Scientist: The target is a bacterial protein, probable cold shock protein A, and the binder is an antibody Fv with a heavy chain (HC) and a light chain (LC).

Target: MSTGDTLARSTDRGLRSGTVRWFNEDQGFGFIAPDDGSEDVFVHISEIAGDGHRCLADGQTVRFEVCRTATGDQARNVRVR

Starting Fv: VH: QVQLQESGPGLVKPSETLSLTCTVSGFSVSRYQSHWVRQAPGKGLEWLGVIALGGFTVYNTPFTSRLTISVDTSKNQFSLKLSSVTAADTAVYYCARARSFVIDHWGQGTLVTVSS VL: EIVLTQSPDFQSVTPKEKVTITCRASQSVGSYLHWYQQKPDQSPKLLIKHASTLESGIPSRFSGSGSGTDFTLTINSLEAEDAATYYCQQTYSMLHTFGQGTKLEIK

A model of the two together, with the target as the first chain:
Amino acid sequence: MSTGDTLARSTDRGLRSGTVRWFNEDQGFGFIAPDDGSEDVFVHISEIAGDGHRCLADGQTVRFEVCRTATGDQARNVRVR
Amino acid sequence: QVQLQESGPGLVKPSETLSLTCTVSGFSVSRYQSHWVRQAPGKGLEWLGVIALGGFTVYNTPFTSRLTISVDTSKNQFSLKLSSVTAADTAVYYCARARSFVIDHWGQGTLVTVSS
Amino acid sequence: EIVLTQSPDFQSVTPKEKVTITCRASQSVGSYLHWYQQKPDQSPKLLIKHASTLESGIPSRFSGSGSGTDFTLTINSLEAEDAATYYCQQTYSMLHTFGQGTKLEIK
């Protein structure tokens, strides 16, 4: 399903790299500082890829996509590098 | 053109709840982070917390059990409730807006005195 | 908690002098360090963001430098209107903190 979903989002271009500013494990959200210096991007725990306990650590390098929403830009498909 | 204005009672009795509203103009509360900061008389600035995009809140550690920050997008307002107040909560309370956690506009501040 | 320690707590200064205020963080905050000015009986105002970026509308006599743990706010050729209390703030961590403030008075 993920392969088909990725292809269906052909207007989402370009993976971004960034560093986790912080992640609040209790509430399941945090922020990523993009490497290109643009504004911090919100990340919800549901967008963290991988098995098991999903979380991010402060300072982790990640790859992610950005999706524009009504409340601002949000990270998607966040993967630790 | 960007303005923030705090409103609420200036006097609150001990053990009761301090309640403030920040009314904003020149921007939408849904597009910025909304912060509360306070300053006890003669003292420095103390960050209380933020309601971030998507409605997620972060509260400074001493306030996690007593503080609630909320937003009402239909009124273009955000609010603060601080329960179980004591004299130590007497301060000027500022609302503020931020982007990427940098506060670029502050309200005028409102003094709240906690006294019997 | 990241503690920010400013130096000095207070300084009496003469107009036209160069003034330097320091802020030291208890651990690295990268460049997520901002400076605010608070004049007597007024709200704080953003001066410098991200250690060294001057906010729009702020006079060029203000500048900031540093990264990591040691940061400096510089006022070149102080003016009387610069009498105020200055605060640094870090937003590196989830829990934001301010320094204790540095009060400048005109001699």

What is the site like?

Colleague: Its strands display the aromatic residues Trp22, Phe29, Phe31, Phe42 and His44. One loop offers acidic Glu39 and Asp40, and another carries Thr71. Binder residues take an HC or LC prefix, while target residues have none, and numbering is sequential along each chain. All structures and binding effects here are computed predictions, not laboratory measurements.

Scientist: What happens in the first trial, with LC Y92S and LC M94E in CDR-L3?

Colleague: Predicted affinity rises, making this the current lead. LC Glu94 keeps methionine's packing against Trp22 and Asn24 and adds a hydrogen bond to Asn24, whose amide suits a carboxylate partner. LC position 92 only grazes Arg21 and Trp22 either way. The new bond may help, but neither swap is tested alone.

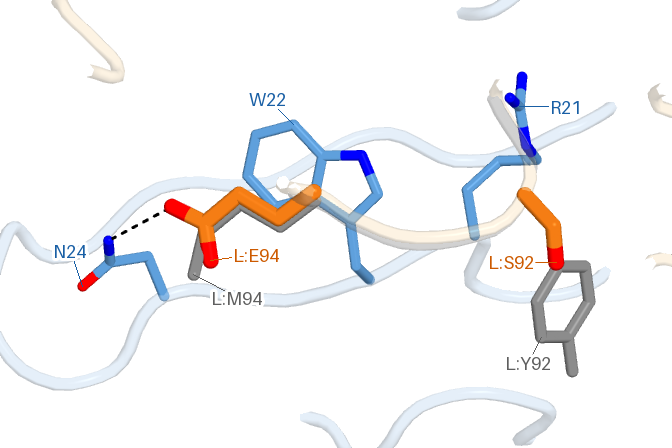
LC M94E and LC Y92S near Arg21, Trp22 and Asn24, with old side chains gray, new ones orange and target residues blue. Here and below, any dashes link polar atoms that lie close in one sampled model; a bond that most other predictions lack is treated as absent in the text.

Scientist: And adding HC S30F and HC F56L?

Colleague: That ranks far lower, with no reliable structure to inspect. In the current lead, HC Ser30 skims Ala70 and Thr71, while HC Phe56 in CDR-H2 rests against Phe29, Phe42 and His44. Removing a ring from that aromatic cluster could be costly, as could the added bulk in CDR-H1.

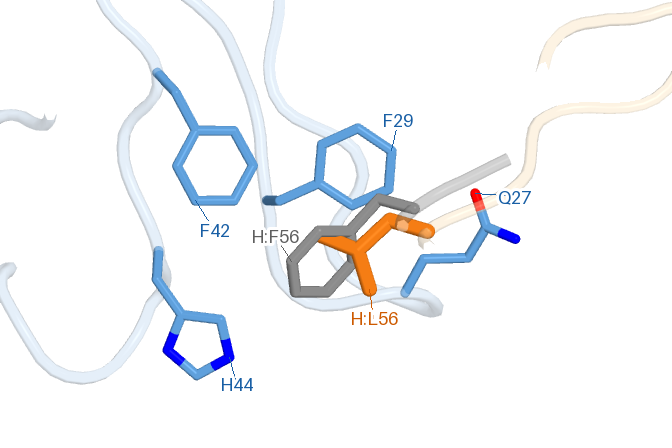
HC F56L beside Gln27, Phe29, Phe42 and His44.

Scientist: How about HC F56Y with HC S100N?

Colleague: Predicted affinity falls. HC Tyr56 retains the aromatic packing and gains a hydrogen bond to His44. In CDR-H3, HC Asn100 keeps serine's bond to the Asp40 backbone and also presses against Glu39. These contacts don't explain the decline.

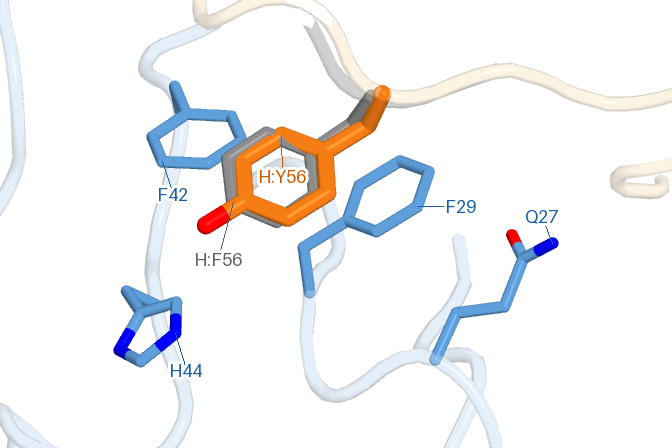
HC F56Y with Gln27, Phe29, Phe42 and His44.

Scientist: Suppose HC F56Y comes with HC L53R and HC R99G instead?

Colleague: The trio ranks lower than the current lead. HC Leu53 lies against Thr71 and Gly72, whereas arginine makes only glancing contacts. HC Gly99 gives up the salt bridge to Glu39, and HC Tyr56 meets Phe29 and Phe42 but no longer His44. Any of these losses might contribute.

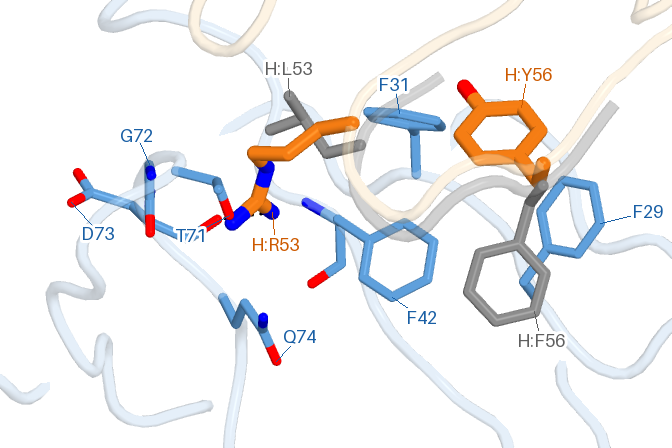
HC L53R and HC F56Y among Phe29, Phe42, Thr71 and Gly72.

Scientist: What does HC R99K do alone?

Colleague: Predicted affinity is about level, so HC Arg99 stays. Lysine preserves both the packing and the salt bridge with Glu39, suggesting that either long, positive side chain can serve.

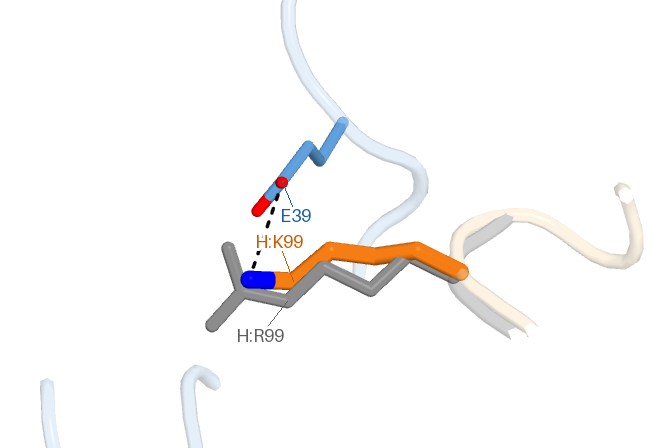
HC R99K next to Glu39.

Scientist: What comes of combining HC F56V, HC V58K and HC S100T?

Colleague: Predicted affinity falls steeply, and the binding geometry is uncertain. The swaps remove the ring of HC Phe56, put a charge where HC Val58 meets Phe29, and add a branch beside Asp40. Each is plausibly harmful, but their effects can't be separated.

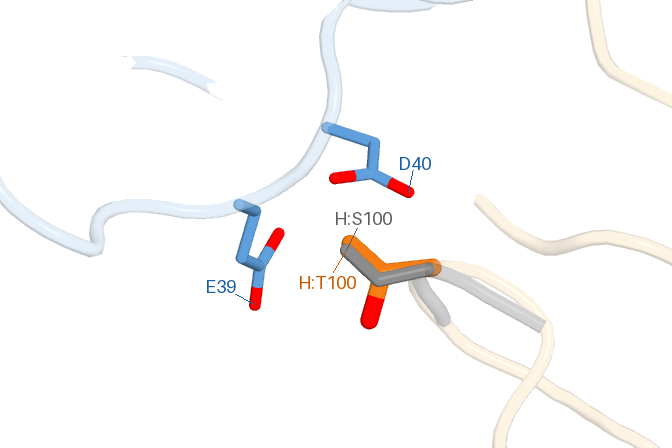
HC S100T near Glu39 and Asp40, with the variant overlaid on the earlier design's pose.

Scientist: And HC L53Q by itself?

Colleague: It ranks higher and becomes the current lead. Leucine sits against Thr71 and Gly72, while glutamine keeps Thr71 and reaches Phe42. Its longer, polar-tipped side chain may better suit this border between a loop and the aromatic face.

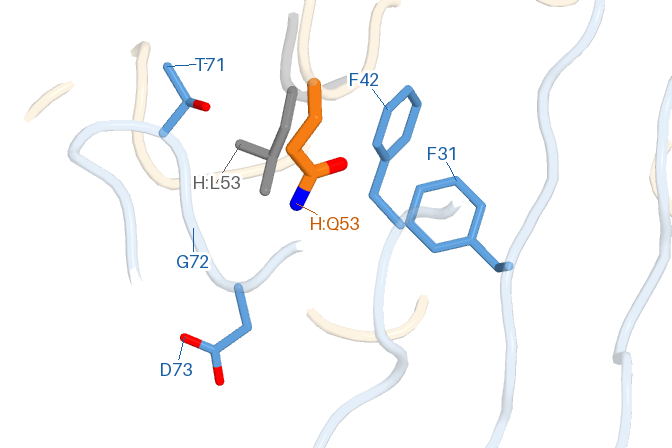
HC L53Q amid Phe31, Phe42, Thr71, Gly72 and Asp73.

Scientist: The next trial has HC S30V, HC G54I and HC T57N. How does it fare?

Colleague: Predicted affinity rises sharply, and all three join the current lead. HC Ile54 packs against Thr71, where glycine has no lasting contact, although HC Gln53 lets go of that threonine. HC Val30 remains peripheral, and HC Asn57 keeps its predecessor's backbone hydrogen bond to Gln27. Isoleucine's added nonpolar surface is a possible reason, but the gain belongs to the set.

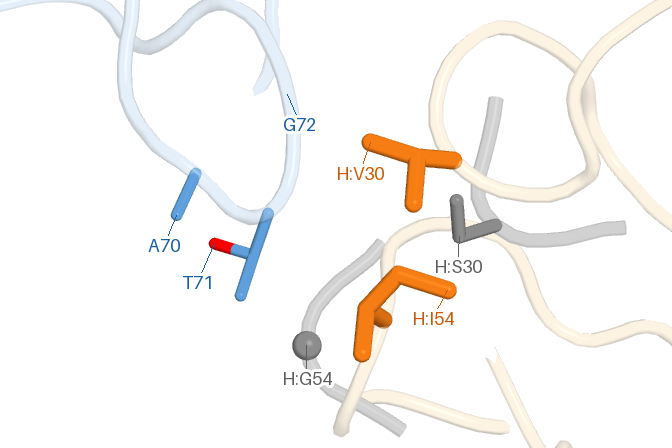
HC S30V and HC G54I alongside Ala70, Thr71 and Gly72.

Scientist: What about LC S93G?

Colleague: The ranking hardly moves, and the swap isn't kept. Serine and glycine both merely brush Trp22, so this side chain seems to contribute little.

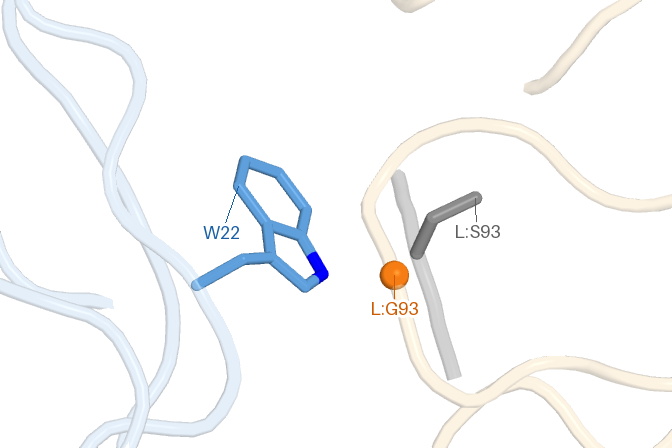
LC S93G beside Trp22.

Scientist: How do HC A52L, HC S100N and LC E94H do together?

Colleague: They rank lower. HC Leu52 extends alanine's Phe31 contact to Phe29 and Phe42, while its neighbours trade partners: HC Gln53 moves to Thr71 and HC Ile54 to Phe42. HC Asn100 lacks the hydrogen bond that serine now makes to Glu39, and LC His94 loses Asn24. The extra packing may not repay the lost bonds and rearrangement.

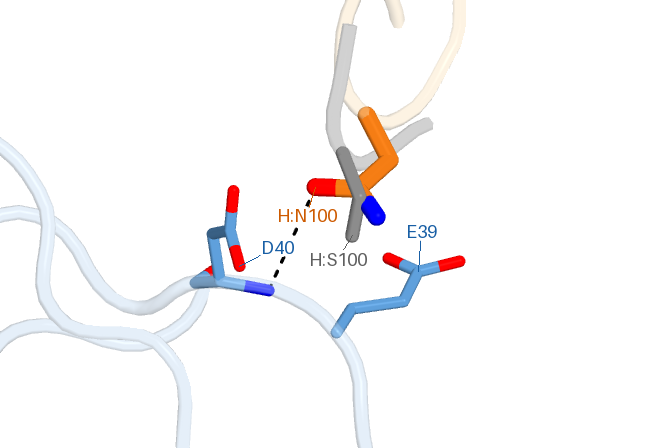
HC S100N facing Glu39 and Asp40.

Scientist: And HC V30N with HC S100Y?

Colleague: There is a large fall in predicted affinity. HC Asn30 stays at the fringe. HC Tyr100 bonds to Glu39 but loses the bond to the Asp40 backbone, and HC Arg99 comes off Glu39, though HC Gln53 gains a hydrogen bond to Thr71. A bulky ring may fit poorly against the acidic loop.

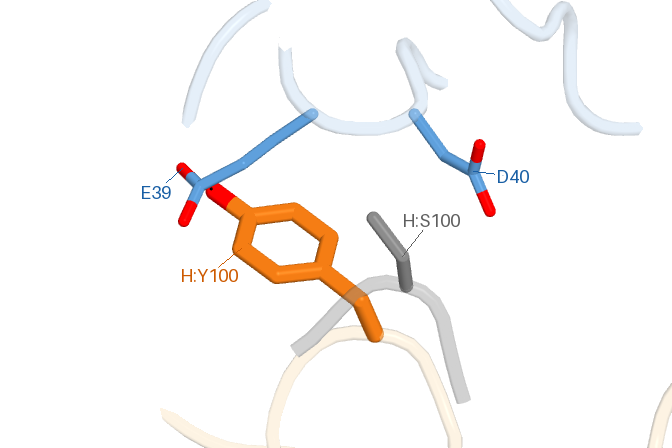
HC S100Y near Glu39 and Asp40.

Scientist: Where does a trial of HC A52I, HC Q53R and HC R99G rank?

Colleague: Far lower. HC Ile52 adds contacts with Trp22 and Phe29, and HC Arg53 keeps glutamine's Phe42 packing and its hydrogen bond to the Asp73 backbone. But HC Gly99 leaves Glu39, and the unchanged HC Ser100 loses Asp40. Glycine's flexibility might loosen CDR-H3, though the other swaps could also shift it.

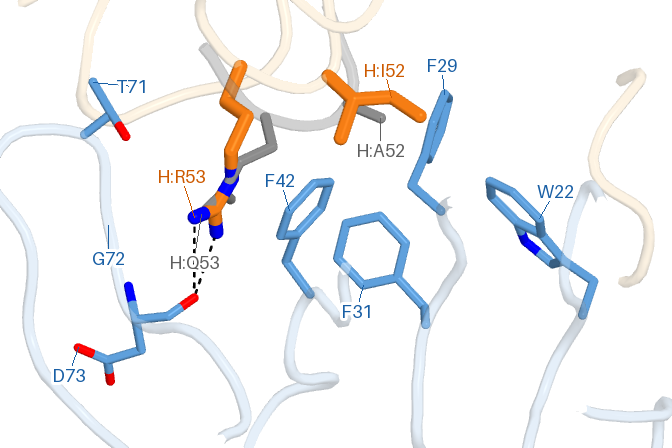
HC Q53R and HC A52I among Trp22, Phe29, Phe31, Phe42 and Asp73.

Scientist: What about HC N57Y paired with LC S93G?

Colleague: Predicted affinity is essentially unchanged, and the current lead stands. HC Tyr57 loses the backbone bond to Gln27 and only skirts it and Phe29, while LC Gly93 still grazes Trp22. That bond appears dispensable here.

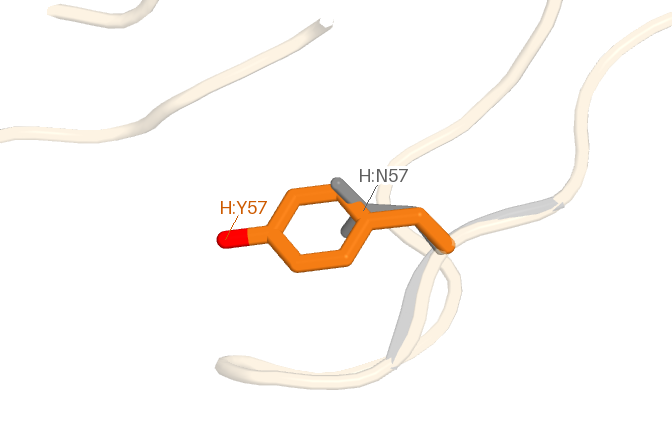
HC N57Y, with no target residue close enough to draw.

Scientist: And the single swap HC S100R?

Colleague: Predicted affinity falls a long way. Serine hydrogen-bonds to Glu39 and the Asp40 backbone. Arginine loses both bonds, instead lying against Glu39 and bonding to the Gly37 backbone. Positive charge looks attractive beside an acidic loop, but a short, well-placed hydroxyl apparently matters more.

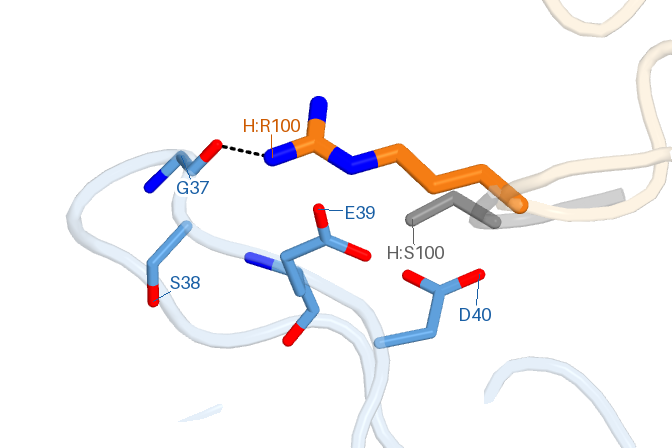
HC S100R with Gly37, Ser38, Glu39 and Asp40.

Scientist: How does HC S100G do with LC Y32V?

Colleague: The pair ranks lower. Glycine has no hydroxyl and no stable hold on the acidic loop. In CDR-L1, LC Val32 scarcely reaches Arg21, which the tyrosine lies against. HC Phe101 also loses Trp22, and LC Thr91 its backbone bond to Arg21, so the cost may be spread over both chains.

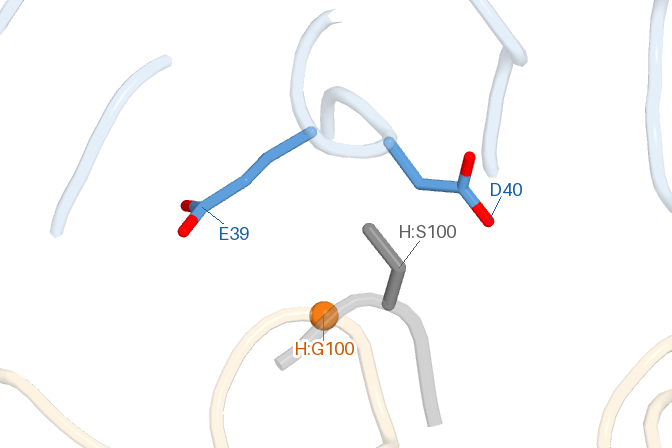
HC S100G beside Glu39 and Asp40.

Scientist: What does HC F56Y do on its own?

Colleague: It ranks about the same and isn't adopted. Either ring nestles against Phe29, Phe42 and His44. This suggests that its companion swaps account for the earlier declines, although the background differs.

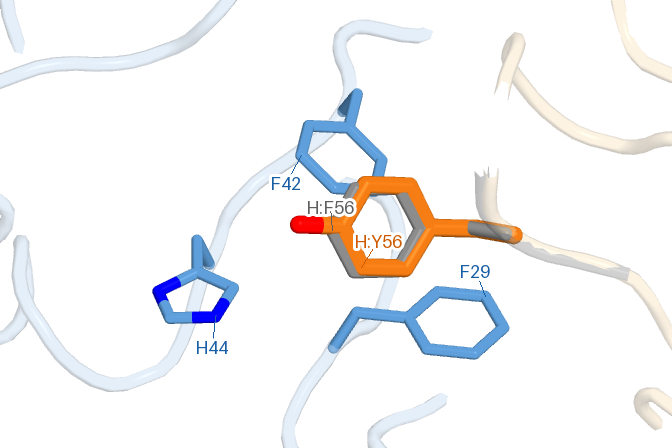
HC F56Y next to Phe29, Phe42 and His44.

Scientist: And HC R31M with HC F101Y?

Colleague: Predicted affinity falls heavily. HC Arg31 in CDR-H1 forms a salt bridge with Asp73 and rests against Arg68 despite their like charges, whereas methionine holds neither. HC Tyr101 still meets Trp22 and Phe31. The lost salt bridge is a plausible cause, but a penalty for the added hydroxyl can't be excluded.

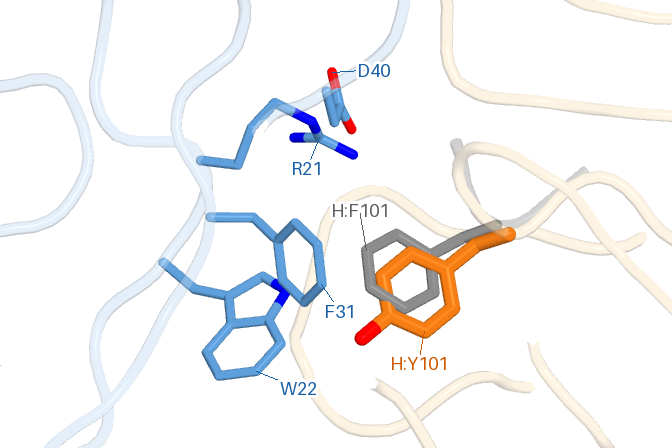
HC F101Y near Arg21, Trp22, Phe31 and Asp40.

Scientist: Which design ranks highest overall?

Colleague: The one carrying LC Y92S and LC M94E with HC S30V, HC L53Q, HC G54I and HC T57N. It ranks far higher than the start, and its interface is predicted with confidence.

Final Fv: VH: QVQLQESGPGLVKPSETLSLTCTVSGFSVVRYQSHWVRQAPGKGLEWLGVIAQIGFNVYNTPFTSRLTISVDTSKNQFSLKLSSVTAADTAVYYCARARSFVIDHWGQGTLVTVSS VL: EIVLTQSPDFQSVTPKEKVTITCRASQSVGSYLHWYQQKPDQSPKLLIKHASTLESGIPSRFSGSGSGTDFTLTINSLEAEDAATYYCQQTSSELHTFGQGTKLEIK

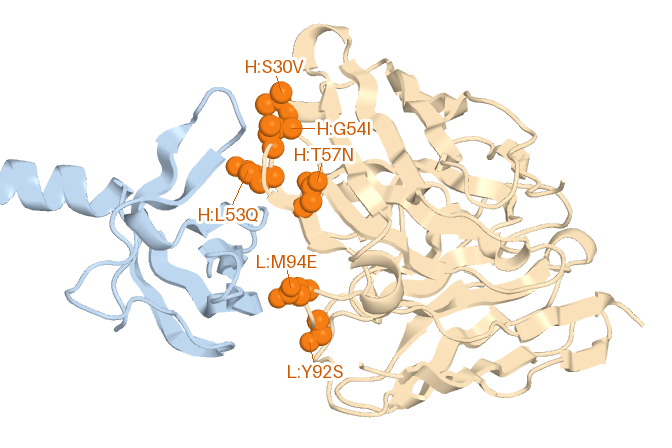
The whole final complex, with the target pale blue, the binder pale orange and side chains that differ from the start as orange spheres.

Scientist: So what does this target want from a binder?

Colleague: The predictions favor rings against its aromatic face: phenylalanine or tyrosine at HC position 56, together with HC Phe101, supported by compact HC Ala52 and HC Val58. At the acidic loop they favor the small hydroxyl of HC Ser100, beside arginine or lysine at HC position 99. Near Phe42, HC Gln53 is preferred to leucine.

With less certainty, because the evidence comes from combined swaps, they favor nonpolar HC Ile54 against Thr71, positive HC Arg31 opposite Asp73, aromatic LC Tyr32 against Arg21, and LC Glu94 as a hydrogen-bond acceptor for Asn24.

The clearest thing to avoid is arginine at HC position 100, and every variant replacing that serine ranks lower. So do the combinations that remove the ring at HC position 56, enlarge HC Ala52 or put glycine at HC position 99.